# Substitutions in an antibody Fv against a Corynebacterium IS110 family transposase

The target was this sequence from a Corynebacterium IS110 family transposase: MAYDFVIGMDVGKYFHHACVLDPQGRQVLSKRINQHEGSLRKIFGKFLTSDAEVLVVVDQPNNIGRLTVTVAQAIGADVRYLPGL

The starting Fv, with heavy and light chains each numbered sequentially, was: VH: QVQLVQSGAEVKKPGSSVKVSCKVSGGTSNGRFRNWVRQAPGQGLEWMGRIRTSSGTTNYAQKFQGRVTITADESTSTAYMELSSLRSEDTAVYYCARWLVPEAEIIWGQGTMVTVSS VL: DIQMTQSPSSLSASVGDRVTITCQASQDIYGHLNWYQHKPGKAPNLLISDQAPSITGVPSRFSGSGSGTHFTFTISSLQPEDIATYYCQHLYDISDRTFGQGTKLEIK

In silico complex, binder last:
Amino acid sequence: MAYDFVIGMDVGKYFHHACVLDPQGRQVLSKRINQHEGSLRKIFGKFLTSDAEVLVVVDQPNNIGRLTVTVAQAIGADVRYLPGL
Amino acid sequence: QVQLVQSGAEVKKPGSSVKVSCKVSGGTSNGRFRNWVRQAPGQGLEWMGRIRTSSGTTNYAQKFQGRVTITADESTSTAYMELSSLRSEDTAVYYCARWLVPEAEIIWGQGTMVTVSS
Amino acid sequence: DIQMTQSPSSLSASVGDRVTITCQASQDIYGHLNWYQHKPGKAPNLLISDQAPSITGVPSRFSGSGSGTHFTFTISSLQPEDIATYYCQHLYDISDRTFGQGTKLEIK
Repeated sequence: MAYDFVIGMDVGKYFHHACVLDPQGRQVLSKRINQHEGSLRKIFGKFLTSDAEVLVVVDQPNNIGRLTVTVAQAIGADVRYLPGL
Repeated sequence: QVQLVQSGAEVKKPGSSVKVSCKVSGGTSNGRFRNWVRQAPGQGLEWMGRIRTSSGTTNYAQKFQGRVTITADESTSTAYMELSSLRSEDTAVYYCARWLVPEAEIIWGQGTMVTVSS
Repeated sequence: DIQMTQSPSSLSASVGDRVTITCQASQDIYGHLNWYQHKPGKAPNLLISDQAPSITGVPSRFSGSGSGTHFTFTISSLQPEDIATYYCQHLYDISDRTFGQGTKLEIK
């Protein structure tokens, strides 16, 4: 399945770095996101409100990444774990 | 250019069903969702639901849950919206729409008038 | 479902006036709100997507702002071709994409 955006998440305890790639692999956003549901929804939703197909890739799926994975799934993005983003 | 072409106007009796088609023509786009929106005379816009055409996954507005069925045929690039148990208040113009991603542009079909009368 | 309260329901203004339409959500929608222009006999036209112009070519007189539950749509200088009904729509939930009731804009 081809995605319209891929969001690479370097997850951290207090904040994350998000890198958004278009279908050509070009970076269209690089942003720090606080470890907070509202902050994650604001950024992820920006790419989902256009009915885009979105993949969120996390580098740590455990406790540190759990909020990111939960929010991404709740708003309808596909999620994968990929170590070493 | 990409266009959404809908099936023609329909007149239906209460209690029956209507199935409106929406075909993509004139190219391709990255967006794979088809949305359905309607407007009854003198009323506002009303989102009905959408389909991810590649997987067939649907999301319906609660108001239409149980009466609407949205389907897609990838081989013909056509989506369908079927509304059952029609009532007079279902008289409306029905639109299909899709995004052109990443441009944040929506392409709309021309609309299909469905009239429900006895 | 999230309720969208749009006001006013109708509005008359003169060419050149600044026009403001508001939309209030029943809960925080984290800024995920669109504004549409709808003219009789035509399909709706997306003007503002997620607080920004939807495409290149949307006239600069159209803008959207807001956060939390309160959002505004502004036409900085009304033109004759702006006669339409305007709608907000939240896009917070994948199964609830409710429109506001609409604002019918007329020229005096």

Every structure and effect on binding described here is a computed estimate, and none was measured.

Step 1. With glutamate in place of heavy Pro102, tyrosine in place of light His32 and lysine in place of light Arg97, the binder was predicted to engage the target less strongly than the parent sequence, here the starting Fv. Tyr32 added a backbone hydrogen bond to target Gly45 but gave up histidine's packing on Lys42, Lys46 and Thr49. Lys97, though still positive, lost the salt bridge to target Asp51, and Glu102 found no partner. Either loss could have mattered, and the parent was kept.

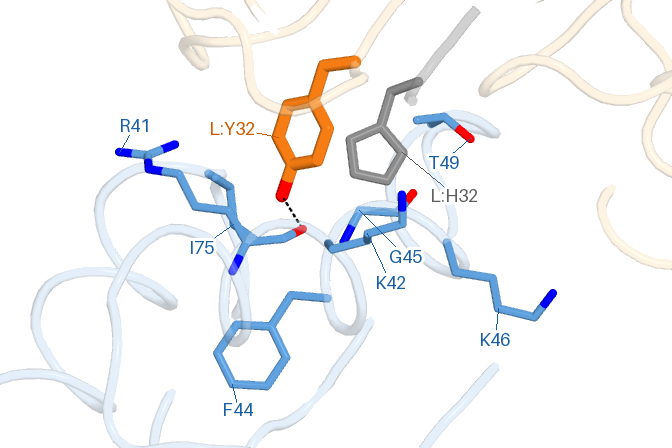
Tyrosine in place of light His32 near target Arg41, Gly45 and Ile75, with the old side chain gray, the new one orange and target residues blue. Throughout, dashed lines are the polar contacts of just the one model drawn; a bond that most other predictions lack is treated as absent in the text.

Step 2. The variant with aspartate in place of heavy Asn35 and glycine in place of light Tyr30 was expected to bind far less tightly than the parent sequence. Asn35 had hydrogen-bonded to target Asp51, and Tyr30 had rested on target Gly38, Arg41 and Lys42. The variant could not be placed reliably, so repulsion between aspartates and loss of the ring's packing were only plausible explanations.

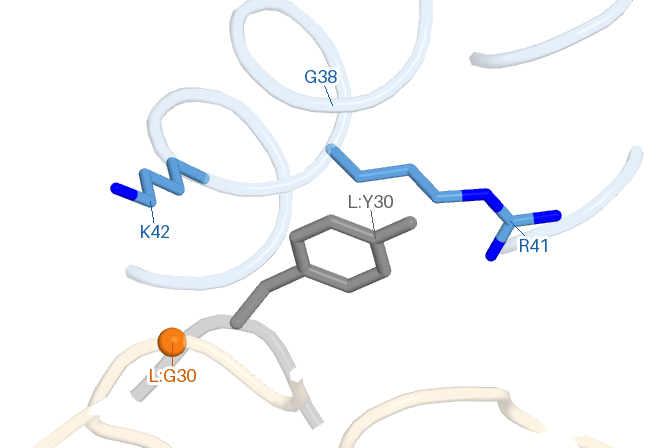
Glycine in place of light Tyr30, with target Gly38, Arg41 and Lys42.

Step 3. Computationally, the binder carrying leucine in place of heavy Arg32 and glutamate in place of light Asp50 bound unfavorably compared with the parent sequence. Arg32 had only grazed target Glu53, and light Asp50 had brushed target Lys46 and Thr49. Such faint contacts did not explain the decline, and the variant's position was uncertain.

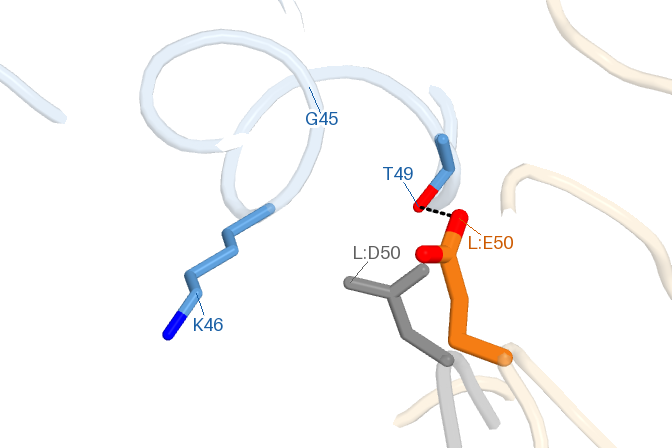
Glutamate in place of light Asp50, with target Gly45, Lys46 and Thr49.

Step 4. With asparagine in place of heavy Trp99, leucine in place of heavy Val101 and aspartate in place of light Tyr92, the modelled binder engaged the target about as strongly as the parent sequence. The heavy substitutions shed contacts with target Thr49 and Phe5, while Asp92 traded packing on target Arg41 for a salt bridge and a backbone hydrogen bond. Gains and losses may have cancelled; the parent stayed.

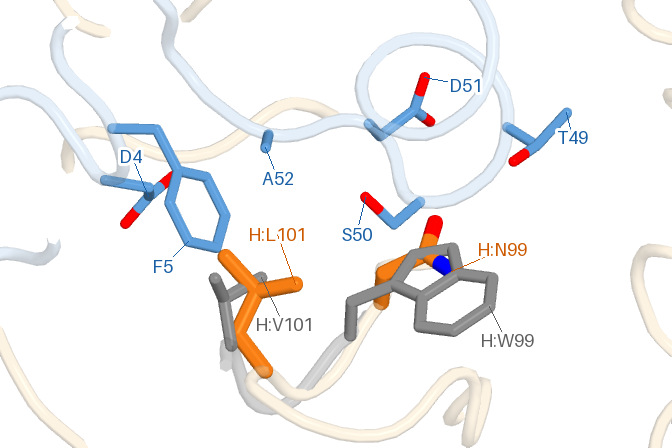
Asparagine in place of heavy Trp99 and leucine in place of heavy Val101, with target Asp4, Phe5 and Thr49 through Ala52.

Step 5. The variant with arginine in place of heavy Gly31, glutamate in place of heavy Asn35 and isoleucine in place of light Asp50 was predicted to bind much less tightly than the parent sequence. No trustworthy arrangement emerged. Gly31 and light Asp50 had been marginal contacts, but Asn35 had bonded to target Asp51. As in step 2, an acid beside that carboxylate was the likely suspect, though it never appeared alone.

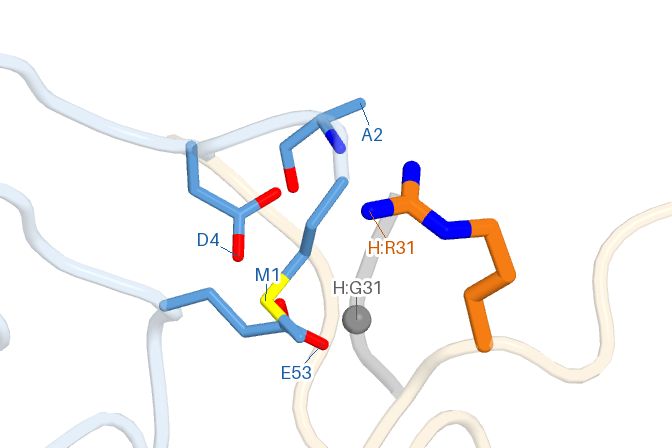
Arginine in place of heavy Gly31, laid onto the earlier design's pose, with target Met1, Ala2, Asp4 and Glu53.

Step 6. In the calculations, the binder carrying alanine in place of light Gln51 and proline in place of light Ile94 bound favorably compared with the parent sequence. Gln51 had made no lasting contact, whereas alanine settled against target Thr49 and Ser50. Pro94 kept the contact with target Ile75 and added Leu48. Compact nonpolar side chains apparently fitted these surfaces, and both were carried forward into a new parent.

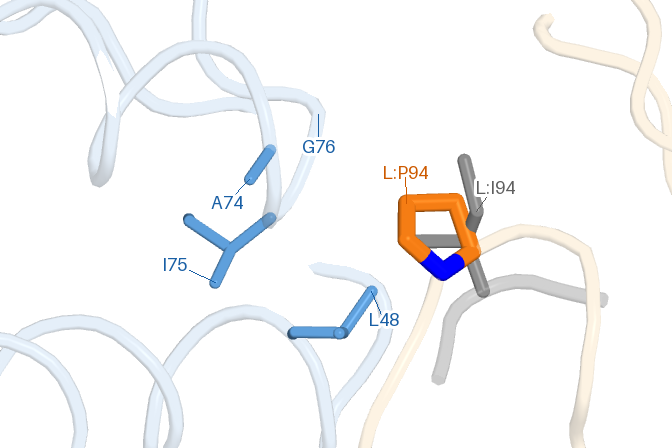
Proline in place of light Ile94, with target Leu48, Ala74, Ile75 and Gly76.

Step 7. With phenylalanine in place of Ser29, tyrosine in place of Phe33 and leucine in place of Ile106, all in the heavy chain, the binder was predicted to engage the target more strongly than the parent sequence. Positions 29 and 106 stayed clear of the target, and Tyr33 kept target Asp51 but lost Glu53. The gain seemed indirect: heavy Arg32 now packed on target Asp51 and Ala52 and hydrogen-bonded to the Ser50 backbone, perhaps because CDR-H1 had shifted. This variant became the parent.

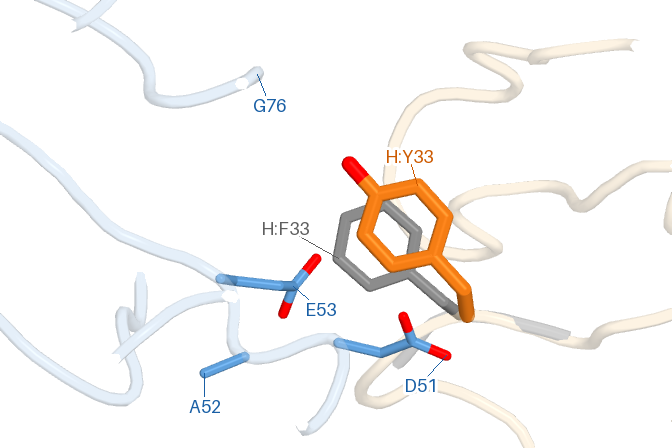
Tyrosine in place of heavy Phe33, with target Asp51, Ala52, Glu53 and Gly76.

Step 8. The variant with isoleucine in place of heavy Arg34 and leucine in place of light Ala52 was expected to bind less tightly than the parent sequence. Neither position held a steady target contact before or after, so the contacts offered no explanation.

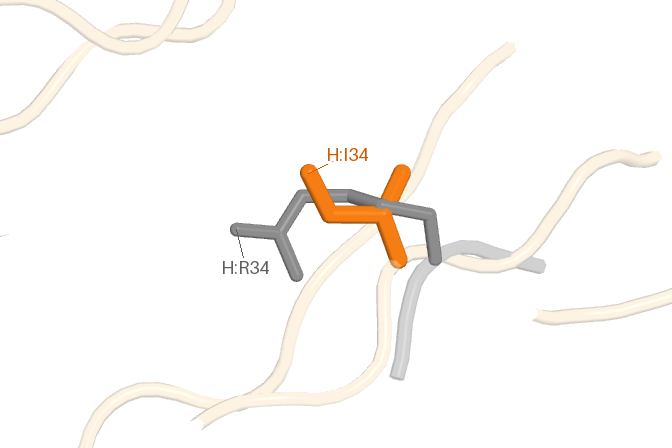
Isoleucine in place of heavy Arg34, with no target residue near enough to draw.

Step 9. Computationally, the binder carrying lysine in place of both light Asn34 and light Arg97 compared unfavorably with the parent sequence. Lys34 turned a glancing contact into hydrogen bonds with target Thr49 and Ser50. Lys97, however, again failed to reproduce the salt bridge to target Asp51, and heavy Arg32 let go of target Ser50 through Ala52. Arginine's longer reach and broad guanidinium group may suit position 97 better.

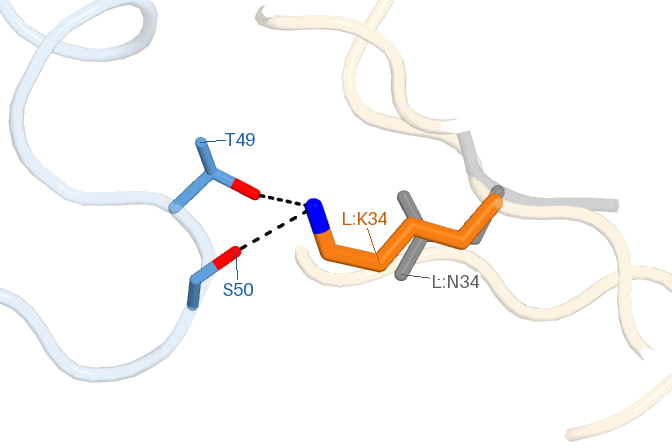
Lysine in place of light Asn34, with target Thr49 and Ser50.

Step 10. With valine in place of light Tyr92 and glycine in place of light Pro94, the modelled binder engaged the target far less strongly than the parent sequence. Tyr92 had both packed against and hydrogen-bonded to target Arg41, and Pro94 had lain on target Ile75. Neither replacement held on, and heavy Arg32 lost contacts too. Glycine may also have loosened CDR-L3.

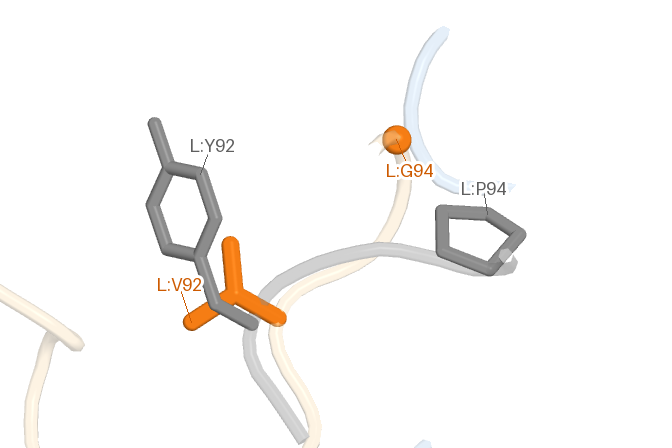
Valine in place of light Tyr92 and glycine in place of light Pro94, with the old binder laid onto the new pose and no target residue near enough to draw.

Step 11. The variant with lysine in place of heavy Arg32 and phenylalanine in place of heavy Arg50 was predicted to bind much less tightly than the parent sequence. Lys32 preserved a salt bridge to target Asp4, but none of arginine's packing or its bond to the target Ser50 backbone. Phe50, being uncharged, could not replace the salt bridge to target Asp51. Both losses probably weakened the hold on this acidic loop.

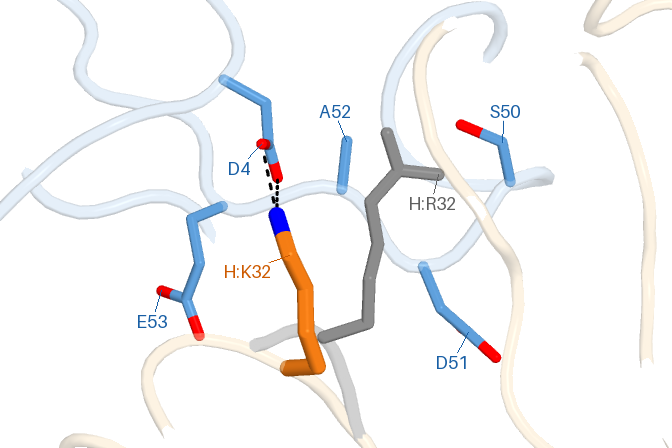
Lysine in place of heavy Arg32, with target Asp4 and Ser50 through Glu53.

Step 12. In the calculations, the binder carrying glycine in place of heavy Ser54 and glutamine in place of light Arg97 bound very unfavorably compared with the parent sequence. The substitutions removed a hydroxyl that had bonded to target Glu53 and a charge that had paired with target Asp51. Either could have contributed, but the modelled complex was too uncertain to read.

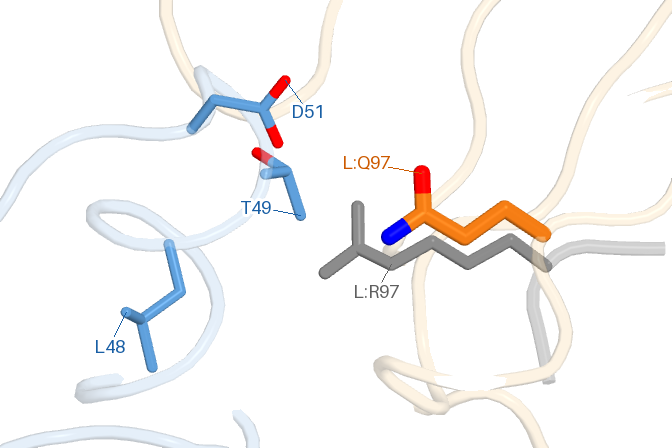
Glutamine in place of light Arg97, with target Leu48, Thr49 and Asp51.

Step 13. With histidine in place of heavy Arg52 and tyrosine in place of light His32, the binder was predicted to engage the target far less strongly than the parent sequence. Arg52 had formed salt bridges with target Glu53 and Asp78; the shorter, largely neutral histidine only packed against and hydrogen-bonded to Glu53. Light Tyr32 again missed target Lys42 and Lys46, and heavy Arg32 lost several contacts.

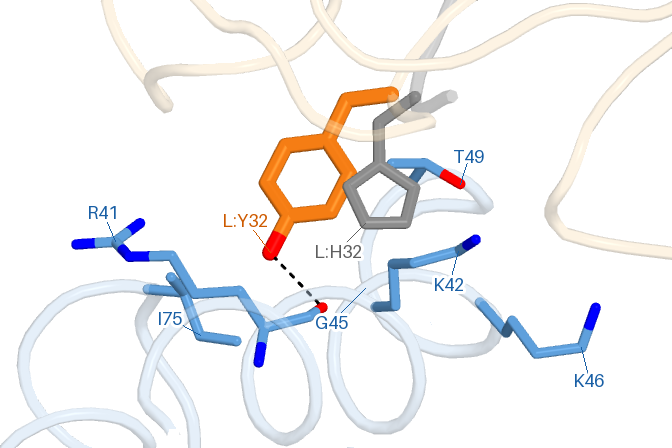
Tyrosine in place of light His32, with target Arg41, Lys42, Gly45, Lys46, Thr49 and Ile75.

Step 14. The variant with leucine in place of both heavy Tyr33 and light Tyr92 was expected to bind far less tightly than the parent sequence. Leu33 still packed on target Asp51, although neighboring heavy Arg32 lost contacts. Leu92 scarcely reached target Arg41. Since aspartate had been tolerated in step 4, while valine and leucine accompanied large declines, position 92 seemed to need a side chain able to engage that arginine.

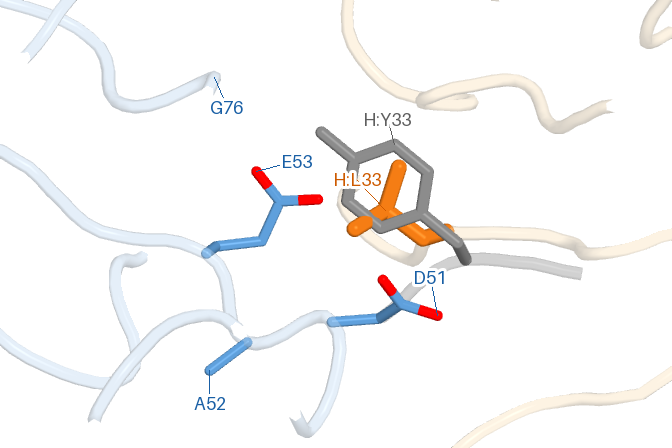
Leucine in place of heavy Tyr33, with target Asp51, Ala52, Glu53 and Gly76.

Step 15. Computationally, the binder carrying alanine in place of heavy Val101 and tryptophan in place of light Ala51 bound comparably to the parent sequence. The indole spread over target Phe5, Lys46, Phe47 and Ser50, and the residue made a backbone hydrogen bond with Thr49. Ala101 lost a faint touch on target Asp4, and heavy Arg32 stopped packing on target Asp51. The broader contact brought no evident net gain, so the parent stayed.

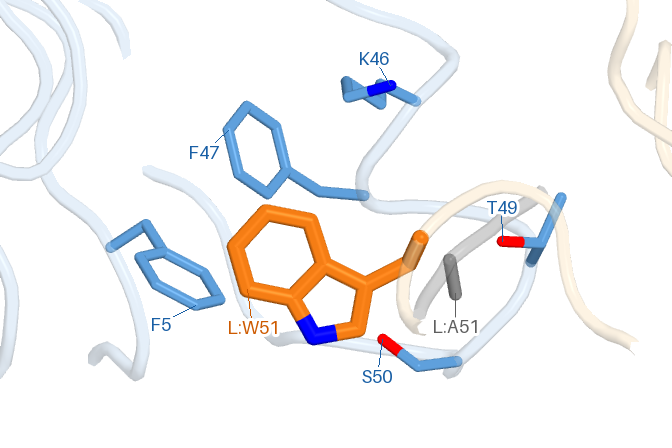
Tryptophan in place of light Ala51, with target Phe5, Lys46, Phe47, Thr49 and Ser50.

Step 16. With tyrosine in place of light His32 and isoleucine in place of light Ala51, the modelled binder engaged the target less strongly than the parent sequence. Tyr32 once more exchanged target Lys42 and Lys46 for contacts including Ile75. Ile51 lost alanine's packing on target Thr49 and Ser50. Given that tryptophan had fitted, branching near the backbone was a likelier problem than size.

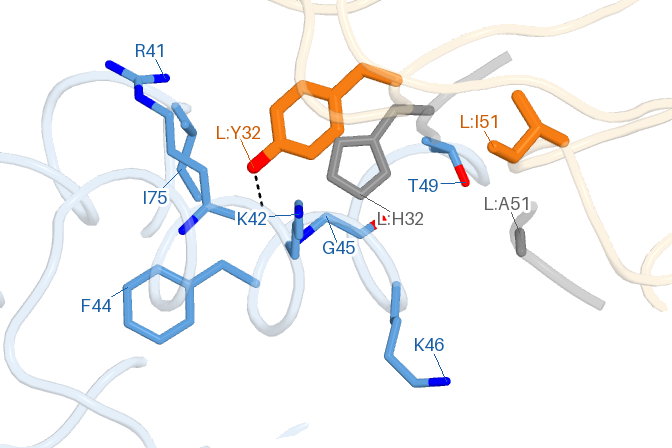
Tyrosine in place of light His32 and isoleucine in place of light Ala51, with target residues including Arg41, Lys42, Lys46, Thr49 and Ile75.

Step 17. The variant with aspartate in place of heavy Ser54 and glycine in place of light framework Ser49 was predicted to bind much less tightly than the parent sequence. Asp54 lost the hydrogen bond to target Glu53, plausibly through charge repulsion, and only skimmed target Met1. Gly49 gave up a slight contact with target Thr49, and heavy Arg32 again lost much of its hold.

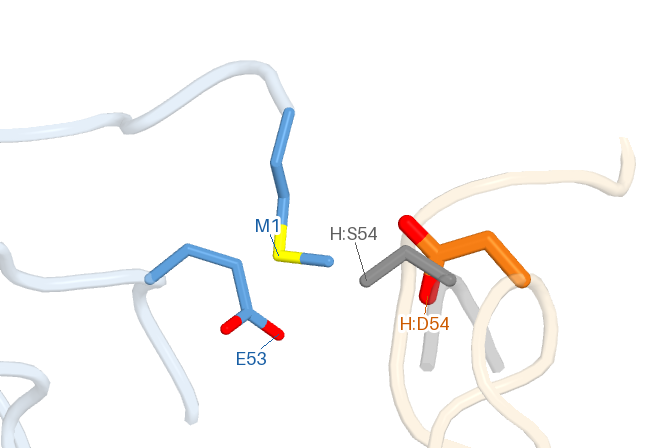
Aspartate in place of heavy Ser54, with target Met1 and Glu53.

The best design came from step 7, combining light Ala51 and Pro94 with heavy Phe29, Tyr33 and Leu106. It was predicted to bind far better than the starting Fv, with moderate confidence in the interface. Its sequence was: VH: QVQLVQSGAEVKKPGSSVKVSCKVSGGTFNGRYRNWVRQAPGQGLEWMGRIRTSSGTTNYAQKFQGRVTITADESTSTAYMELSSLRSEDTAVYYCARWLVPEAELIWGQGTMVTVSS VL: DIQMTQSPSSLSASVGDRVTITCQASQDIYGHLNWYQHKPGKAPNLLISDAAPSITGVPSRFSGSGSGTHFTFTISSLQPEDIATYYCQHLYDPSDRTFGQGTKLEIK

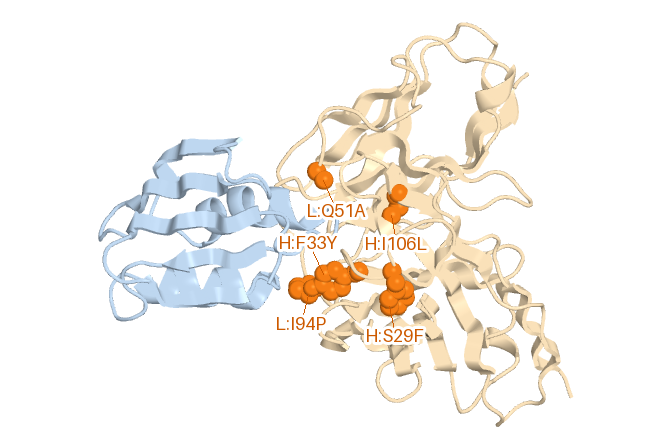
The final complex, with the target pale blue, the binder pale orange and side chains that differ from the start as orange spheres.

Because substitutions always came in groups, preferences at single positions remained inferences. Above all, the predictions favored arginines and neutral hydrogen-bond donors facing the target's acidic loops. Target Asp51 was the center, paired with heavy Arg50 and light Arg97, bonded to heavy Asn35 and flanked by heavy Tyr33 and Trp99. Heavy Arg32 held target Asp4 and the Ser50 backbone, heavy Arg52 bridged target Glu53 and Asp78, and heavy Ser54 supplied a hydroxyl to Glu53.

Along the target's helices, the predictions favored light Tyr30 and His32 against the stretch from Gly38 to Lys46, tyrosine or possibly aspartate at light 92 for target Arg41, and proline at light 94 for target Ile75. Alanine at light 51 sufficed beside target Thr49 and Ser50, with room for tryptophan, and heavy 99 and 101 appeared tolerant. The predictions argued against replacing the interface arginines, even with lysine, and against acids at heavy 35 or 54, tyrosine at light 32, isoleucine at light 51 and aliphatic side chains at light 92.